Mutational analysis of a nanobody designed against a nucleotidyltransferase family protein

The target is a nucleotidyltransferase family protein from Saganbacteria.

Target sequence, possibly a single domain: MIMLWKWKKGEENYYEEIFNELEKNKVDYLLIGGLAVALYGIPRVTGDLDLMLNMEPQNLEKFIKVMKKMGFKPKAPVNPEDLADAKKREDWIKTKNMKVFSFQHPNNSYVLIDVMIDNPLNYQEAAEDKKLISCWGTKIYLIPKKLLIKMKKLAGRQQDLSDIEALLKSEEE

Starting nanobody (VHH), numbered sequentially along the chain: QVQLQESGGGLVQAGGSLRLSCAASGSLSDINVVGWYRQAPGKQREFVAISGPGSTTSAGSVKGRFTISRDNAKNTVYLQMNSLEPEDTAVYYCNVLKGLVDYWGQGTQVTVSA

Folding the sequences together gives this model.
Amino acid sequence: MIMLWKWKKGEENYYEEIFNELEKNKVDYLLIGGLAVALYGIPRVTGDLDLMLNMEPQNLEKFIKVMKKMGFKPKAPVNPEDLADAKKREDWIKTKNMKVFSFQHPNNSYVLIDVMIDNPLNYQEAAEDKKLISCWGTKIYLIPKKLLIKMKKLAGRQQDLSDIEALLKSEEE
Amino acid sequence: QVQLQESGGGLVQAGGSLRLSCAASGSLSDINVVGWYRQAPGKQREFVAISGPGSTTSAGSVKGRFTISRDNAKNTVYLQMNSLEPEDTAVYYCNVLKGLVDYWGQGTQVTVSA
């Protein structure tokens, strides 16, 4: 597999812009999922951005503003503002077993932005030990490695076990 | 809440085998990942092996020698340890993650003599 920090030409600008806009607008988030594994130094091919957000309404409004500014639209046939509606999220979780709310750019299919909506972790507790890194000319806030391991243990898929093994080995080093 | 009890440790000569058992007081059927860890005197606890729903993985130092398994009907996790070396001497701990809480057993001593 191609190592994660080796982006295709053009994708670097896209990720730089997304994280820069999140920082500029003071959006409270933690990067999770495969890209977080990669930024912990484990080679991983991923095109998606998986985010855990502070789900307070004011923060969701900031995030939605960034998505709209950059031309991202919900993948489902709903309004972007629906992400901020707790009753609608509750309904999606219960009736559709929806775990993530996805944004996609209609003119660029390289990046899917997934926001976790059915999350067992408390955001404030997870963010307490968040890891700040500088990458692609911007600041990126990572979920703590130990919590990333817990999330993958809860999911337990084959790729998750591979990620857990690699993350545990990196602690030994 | 889960209570875990390890058993099967003891003294064994290098090249020998042991099978560790970890009996859980509650059902393991809703737990995706179970594991074995070990701690030698003066060292940090380290990963040995973990089992998910359809696959397992193990630390490089024990790969090919140790096999994790589980029997949900018996609420038991196993560690089969073959080709034991003196470096495998440690207290071995069973671990399960239920929700966001890690549960640990009290450990069982494994001692491998030269």
């Amino acid at each position: 597999m191609i190592m994660l920090w080796k982006w295709k030409k053009g994708e670097e600008n896209y990720y730089e812009e997304i994280f820069n806009e999140l920082e500029k607008n003071k959006v409270d988030y933690l990067l999770i999922g495969g890209l977080a594994v990669a930024l912990y130094g484990i080679p991983r091919v991923t095109g998606d951005l998986d985010l855990m957000l502070n789900m307070e309404p004011q923060n969701l409004e900031k995030f939605i503003k960034v998505m709209k500014k950059m031309g991202f639209k919900p993948k489902a046939p709903v309004n972007p503002e629906d992400l901020a509606d707790a009753k609608k999220r509750e309904d999606w979780i219960k009736t559709k077993n929806m775990k993530v709310f996805s944004f996609q750019h209609p003119n660029n299919s390289y990046v899917l932005i997934d926001v976790m909506i059915d999350n067992p972790l408390n955001y404030q507790e997870a963010a307490e030990d968040k890891k700040l890194i500088s990458c692609w000319g911007t600041k990126i806030y990572l979920i703590p490695k130990k919590l990333l391991i817990k999330m993958k243990k809860l999911a337990g898929r084959q790729q998750d076990l591979s990620d857990i093994e690699a993350l545990l080995k990196s602690e030994e080093e | 809440q889960v209570q875990l009890q390890e058993s099967g440790g003891g003294l064994v000569q290098a090249g020998g085998s042991l099978r560790l058992s970890c009996a859980a007081s509650g059902s393991l059927s809703d737990i995706n990942v179970v594991g074995w860890y070990r701690q030698a005197p003066g060292k940090q606890r380290e990963f040995v092996a973990i089992s998910g729903p359809g696959s397992t993985t193990s630390a490089g130092s024990v790969k090919g020698r140790f096999t994790i398994s589980r029997d949900n009907a018996k609420n038991t996790v196993y560690l089969q340890m073959n080709s034991l070396e003196p470096e495998d001497t440690a207290v071995y701990y069973c671990n399960v993650l239920k929700g966001l809480v890690d549960y640990w057993g009290q450990g069982t001593q494994v001692t491998v003599s030269a």

All structures here are computed, and every effect on binding is a prediction drawn from them, not a measurement.

Round 1. The mutations L97D and L100V, both in the nanobody's CDR3, are predicted to be deleterious. They replace one leucine with an acid and shorten another. Neither this variant nor the starting design can be placed reliably on the target, so contacts cannot explain the difference. The starting design remains the parent.

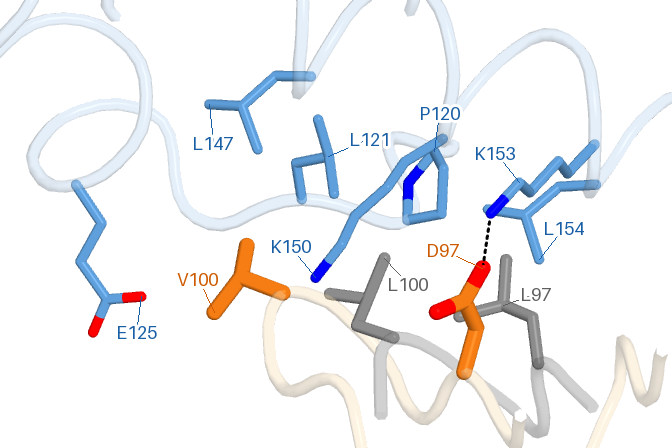
L97D and L100V near target Leu121, Lys150, Lys153 and Leu154, with old side chains in gray, new ones in orange and target residues in blue. Throughout, dashed lines are the polar contacts of just the one model drawn; only those that persist from model to model count as bonds in the text.

Round 2. Combining G99M with D102E is predicted to diminish binding. CDR3 loses a flexible glycine and carries a longer acid, but the binding mode is still uncertain and offers no explanation. Neither mutation is kept.

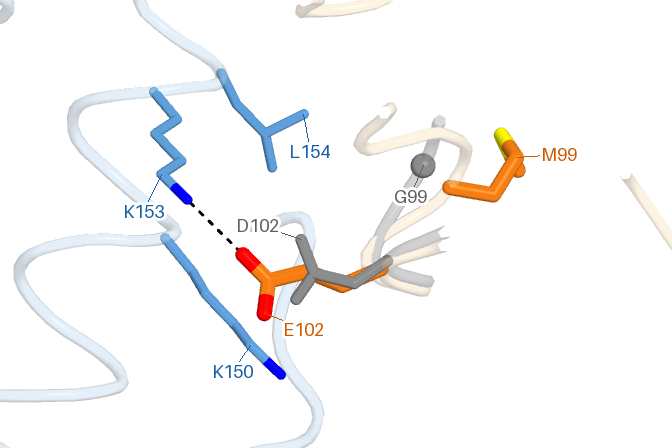
G99M and D102E beside target Lys150, Lys153 and Leu154.

Round 3. V33H, G52L and D102W, one in each CDR, have a deleterious predicted effect. All three enlarge a side chain, yet the added bulk yields no well-defined complex, and the parent is unchanged.

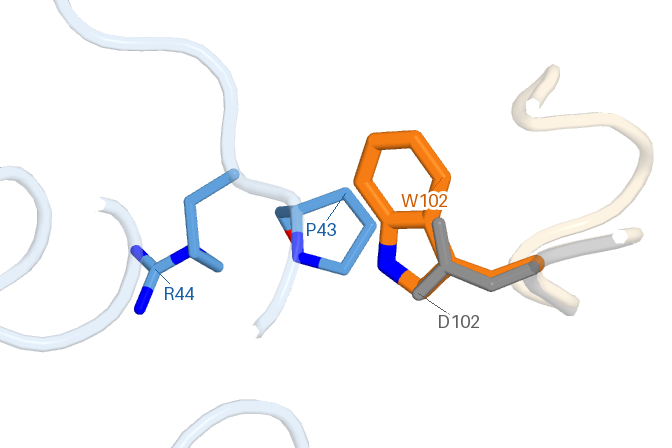
D102W near target Pro43 and Arg44, with the old binder superimposed on the new pose.

Round 4. With N32Y in CDR1, I50M in CDR2 and L100I in CDR3, predicted binding is diminished. The nanobody again lacks a dependable position on the target, so the cause is unresolved, and the set is discarded.

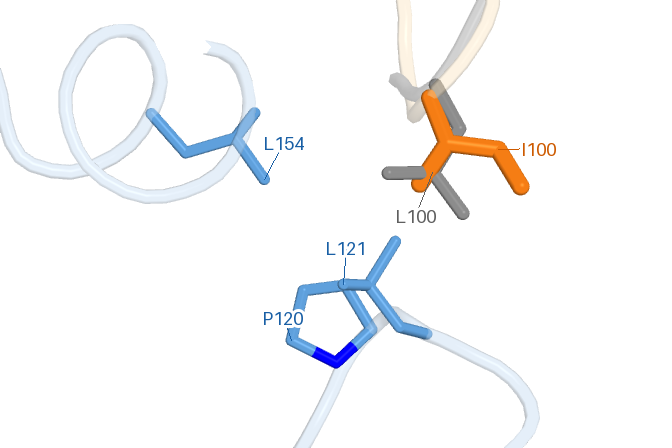
L100I with target Pro120, Leu121 and Leu154.

Round 5. The single CDR3 mutation L97F is predicted to boost binding. A defined complex now emerges, in which Phe97 rests against Lys150, Lys153 and Leu154 on a target helix. Lysine is charged at its tip but hydrocarbon along its stem, so these residues can offer a nonpolar surface, which a broad aromatic ring probably covers better than leucine does. This variant becomes the parent.

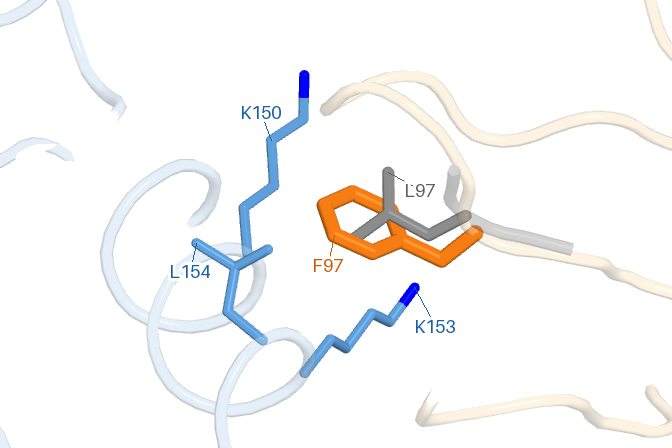
L97F beside target Lys150, Lys153 and Leu154.

Round 6. S55L in CDR2, together with F97Y and L100Y, is predicted to be deleterious. The nanobody shifts, and its residue 55 leaves target Gln158 for Leu161 and Glu165. Both tyrosines keep their predecessors' packing partners, but position 100 loses its backbone hydrogen bond to target Lys150. New hydrogen bonds from binder Asn32 and Tyr37 to target Lys153 apparently do not compensate. No one mutation can be blamed, and the parent stands.

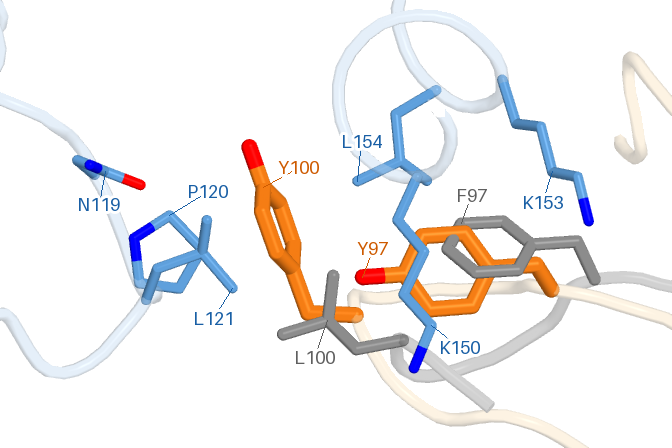
F97Y and L100Y with target Pro120, Leu121, Lys150, Lys153 and Leu154.

Round 7. On its own, L100N is predicted to diminish binding. In the parent, Leu100 lies against target Pro120, Leu121 and Leu154 while its backbone bonds to Lys150. Asparagine is similar in size but polar, and with it the complex is no longer well defined. This patch appears to call for a hydrophobic side chain, and Leu100 is retained.

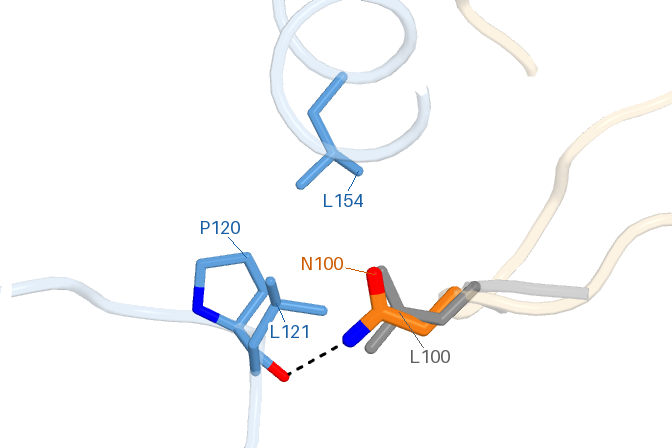
L100N near target Pro120, Leu121 and Leu154.

Round 8. The prediction for S55V is deleterious. Binder Ser55 contacts target Gln158, and valine keeps that contact while also reaching Leu161, so the contacts alone do not account for the result. A β-branched side chain may suit this part of CDR2 poorly. The mutation is dropped.

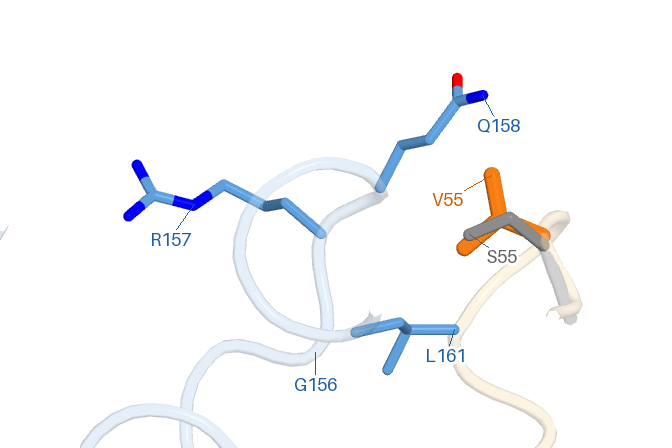
S55V with target Gly156, Arg157, Gln158 and Leu161.

Round 9. N32V, S55D and F97Y are jointly predicted to diminish binding. Val32 touches target Leu154 and Ala155 but cannot make the hydrogen bond that Asn32 offers to the Leu154 backbone. Asp55 and Tyr97 keep the existing partners, while binder Leu100 loses both its bond to target Lys150 and its contact with Leu154. These losses are a plausible cause, and the parent is retained.

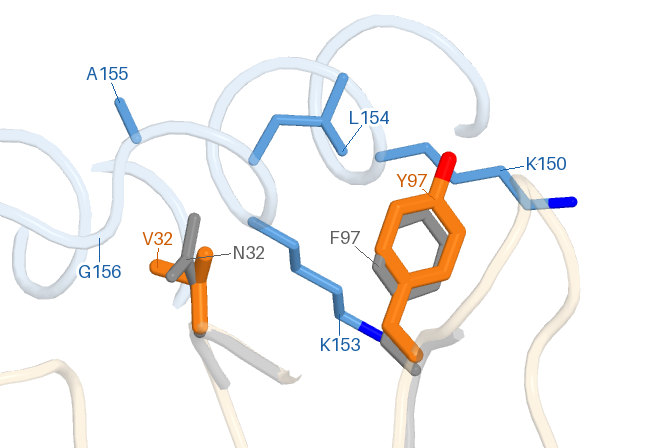
N32V and F97Y beside target Lys150, Lys153, Leu154 and Ala155.

Round 10. The CDR2 pair G54E and T57L is predicted to be beneficial. Position 54 makes no lasting target contact before or after. Leu57 gives up threonine's hydrogen bond to target Glu165 and lies against both Leu161 and Glu165. Framework Glu46 also ceases to sit near the like-charged target Glu172. Better nonpolar packing and less repulsion may each contribute, although the mutations are not tested separately. Both join Phe97 in the new parent.

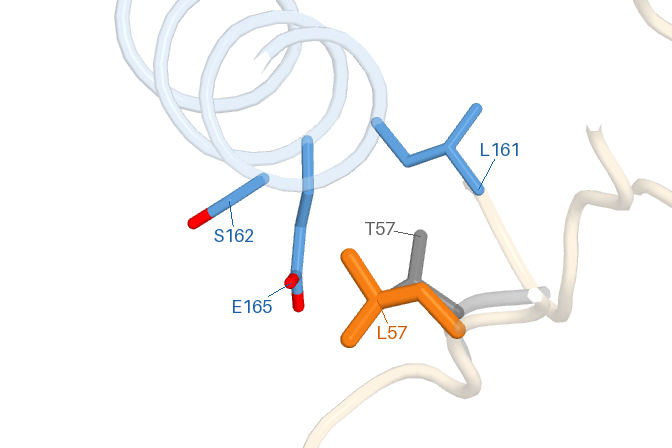
T57L with target Leu161, Ser162 and Glu165.

Round 11. F97I is predicted to be strongly deleterious. Without the ring that covers target Lys150, Lys153 and Leu154, the nanobody has no reliable placement. Isoleucine thus resembles the original leucine, which suggests that hydrophobicity is insufficient here and that the flat shape or reach of phenylalanine matters. Phe97 stays.

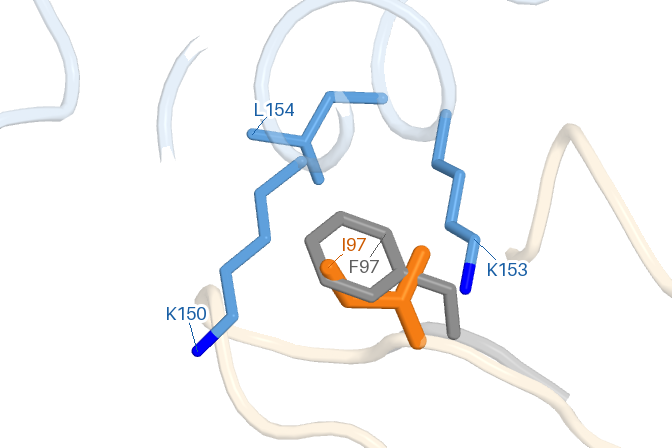
F97I beside target Lys150, Lys153 and Leu154.

Round 12. D30S and V33S in CDR1, with S55G in CDR2, are predicted to boost binding. Ser33 preserves valine's contact with target Lys153 and adds a hydrogen bond to its backbone, whereas position 30 still has no steady partner. Gly55 only grazes target Gly156, Gln158 and Leu161, in place of serine's firmer contact with Gln158, but its neighbors now engage. Binder Glu54 forms a main-chain hydrogen bond with Gly156 and leans on target Arg157, and the backbone of binder Thr56 bonds to Gln158. Glycine may let the loop settle closer. These gains seem to outweigh the loss of binder Asn32's interactions with target Leu154 and of Leu100's contact with target Pro120. All three mutations enter the parent, their separate contributions unknown.

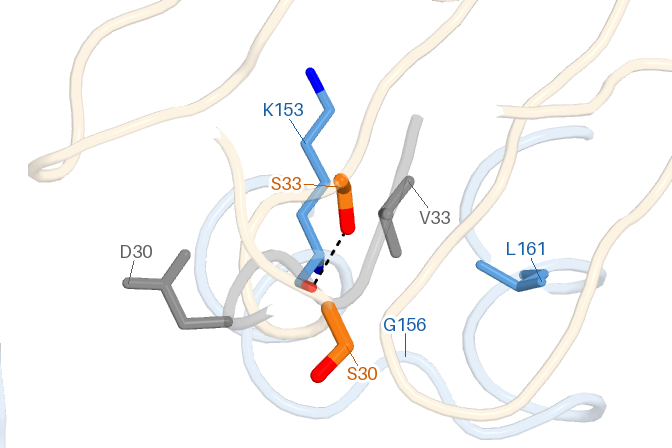
D30S and V33S with target Lys153, Gly156 and Leu161.

Round 13. Introducing G52P into CDR2 sharply diminishes predicted binding. The parent's Gly52 just brushes target Gly156 and Leu161, and with proline the binding mode becomes uncertain. Proline adds bulk and restricts the backbone, either of which could disturb a loop lying so near the target. Glycine is kept.

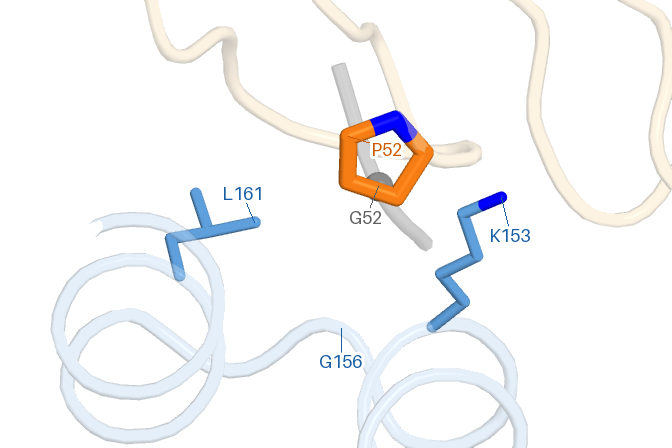
G52P near target Lys153, Gly156 and Leu161.

Round 14. I50L, L57F and F97Y together are predicted to be highly deleterious. In the parent, Ile50 spans target Lys153 and Leu161, Leu57 meets Leu161 and Glu165, and Phe97 covers the lysine stems. Although each substitution is fairly conservative, the variant has no well-defined complex, hinting that the fit depends on shape at one or more of these sites. None is carried forward.

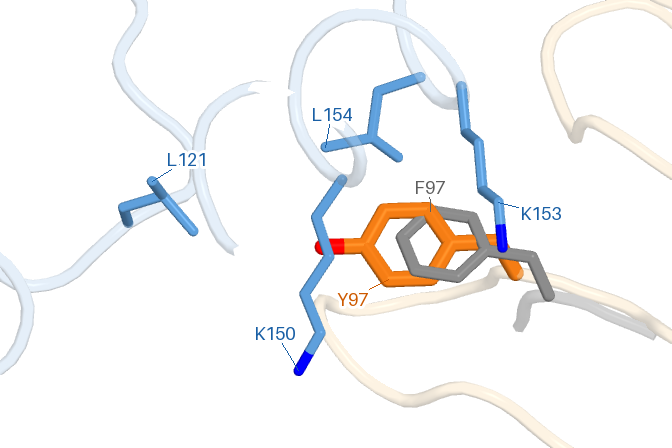
F97Y with target Leu121, Lys150, Lys153 and Leu154.

Round 15. G52F, L57A and F97R are predicted to diminish binding greatly. No trustworthy placement remains, so the causes can only be inferred. Phe52 may crowd the space by target Gly156, Ala57 offers less surface to Leu161 and Glu165, and Arg97 would bring positive charge toward Lys150 and Lys153. The parent is unchanged.

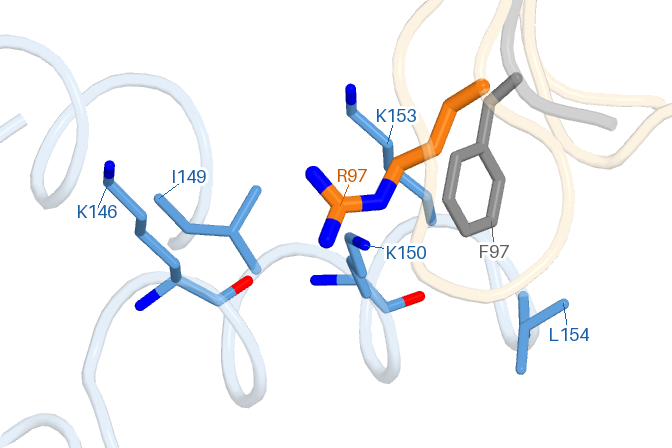
F97R near target Lys150, Lys153 and Leu154, with the variant superimposed on the earlier design's pose.

Round 16. For E54V, G55W and L100W, the predicted effect is strongly deleterious. Trp55 lies against target Lys153, Gly156 and Leu161, Trp100 extends its packing to Pro120, Lys150 and Met151, and binder Asp102 gains a salt bridge to Lys150. However, position 54 disengages from target Gly156 and Arg157, and Ser33 loses its hydrogen bond. Binder Tyr37 and Ile50 also part from target Leu168 and Leu161, respectively. The large rings may gain their contacts at the expense of the surrounding fit, and the variant is set aside.

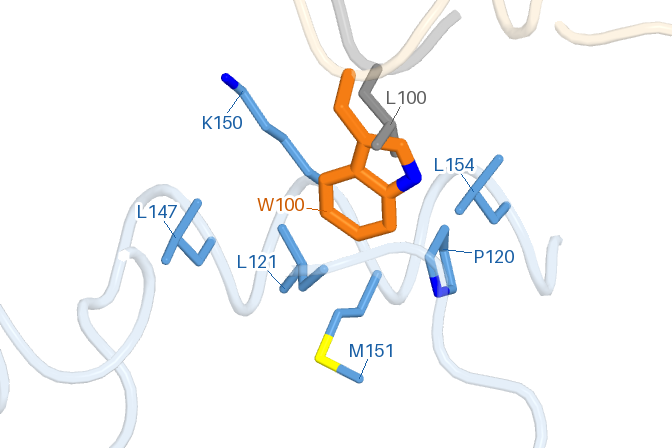
L100W among target Pro120, Leu121, Lys150, Met151 and Leu154.

Round 17. Pairing F97A with D102E is predicted to diminish binding severely. Alanine removes the ring from the target helix, while glutamate lengthens the acid that forms the parent's salt bridge with target Lys153. The complex becomes ill defined. Loss of the ring could suffice, given round 11, but D102E may contribute. Neither is adopted.

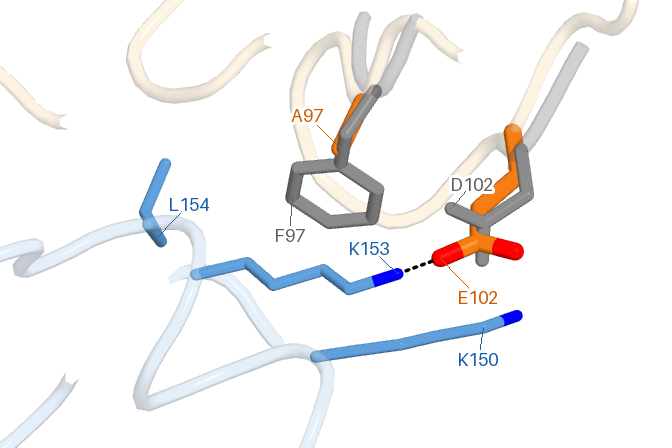
F97A and D102E beside target Lys150, Lys153 and Leu154.

Round 18. E54D, F97W and D102S are predicted to be markedly deleterious, and the nanobody can no longer be placed with confidence. Asp54 shortens the side chain by target Arg157, Trp97 may be too large for the phenylalanine site, and Ser102 cannot form the salt bridge to target Lys153. These effects cannot be separated, and the parent is kept.

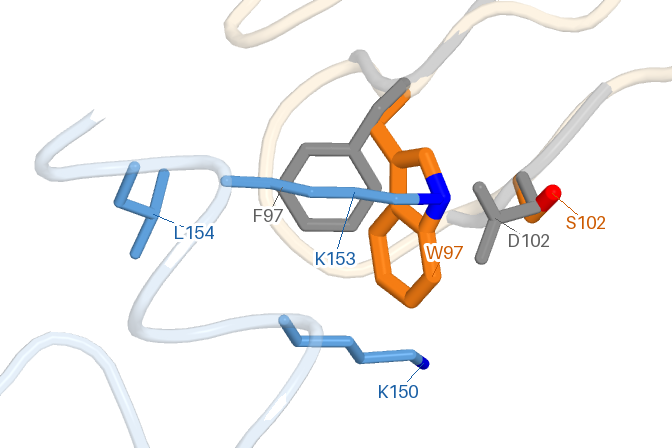
F97W and D102S near target Lys150, Lys153 and Leu154, with the variant superimposed on the earlier design's pose.

The best design overall is that of round 12, carrying D30S, V33S, G54E, S55G, T57L and L97F. It is predicted to bind far better than the starting nanobody, and its interface is modeled with moderate confidence.

Final sequence: QVQLQESGGGLVQAGGSLRLSCAASGSLSSINSVGWYRQAPGKQREFVAISGPEGTLSAGSVKGRFTISRDNAKNTVYLQMNSLEPEDTAVYYCNVFKGLVDYWGQGTQVTVSA

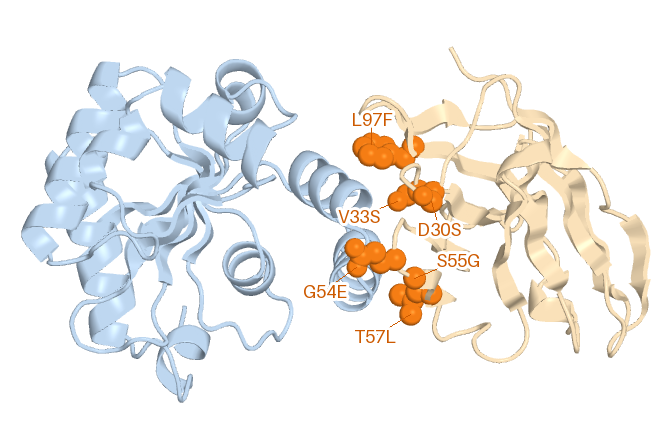
The whole final complex, with the target in pale blue, the binder in pale orange and side chains that differ from the start as orange spheres.

Against this target, the predictions favor a CDR3 with phenylalanine at position 97, covering target Lys150, Lys153 and Leu154, and leucine at 100, against Leu121 and Leu154. Single mutations support both preferences. Target Lys153 also takes a salt bridge from binder Asp102 and a hydrogen bond to its backbone from Ser33, although neither position is tested alone.

Along the target helix bearing Leu161, Glu165 and Leu168, the favored design presents aliphatic Ile50 and Leu57, the framework aromatics Tyr37 and Phe47, and a backbone hydrogen bond from Gly60. Opposite target Ala155 to Gln158, the predictions favor glycine at binder positions 52 and 55, which probably lets Pro53 and the backbones of Glu54 and Thr56 approach closely.

The predictions disfavor an aliphatic residue at 97, polar asparagine at 100, proline at 52 and valine at 55. Other replacements of Phe97 and added bulk at 52, 55 or 100 also fare poorly, though only combinations test them. Overall, a close fit with backbone hydrogen bonds appears to count for more than the extra contacts of larger side chains.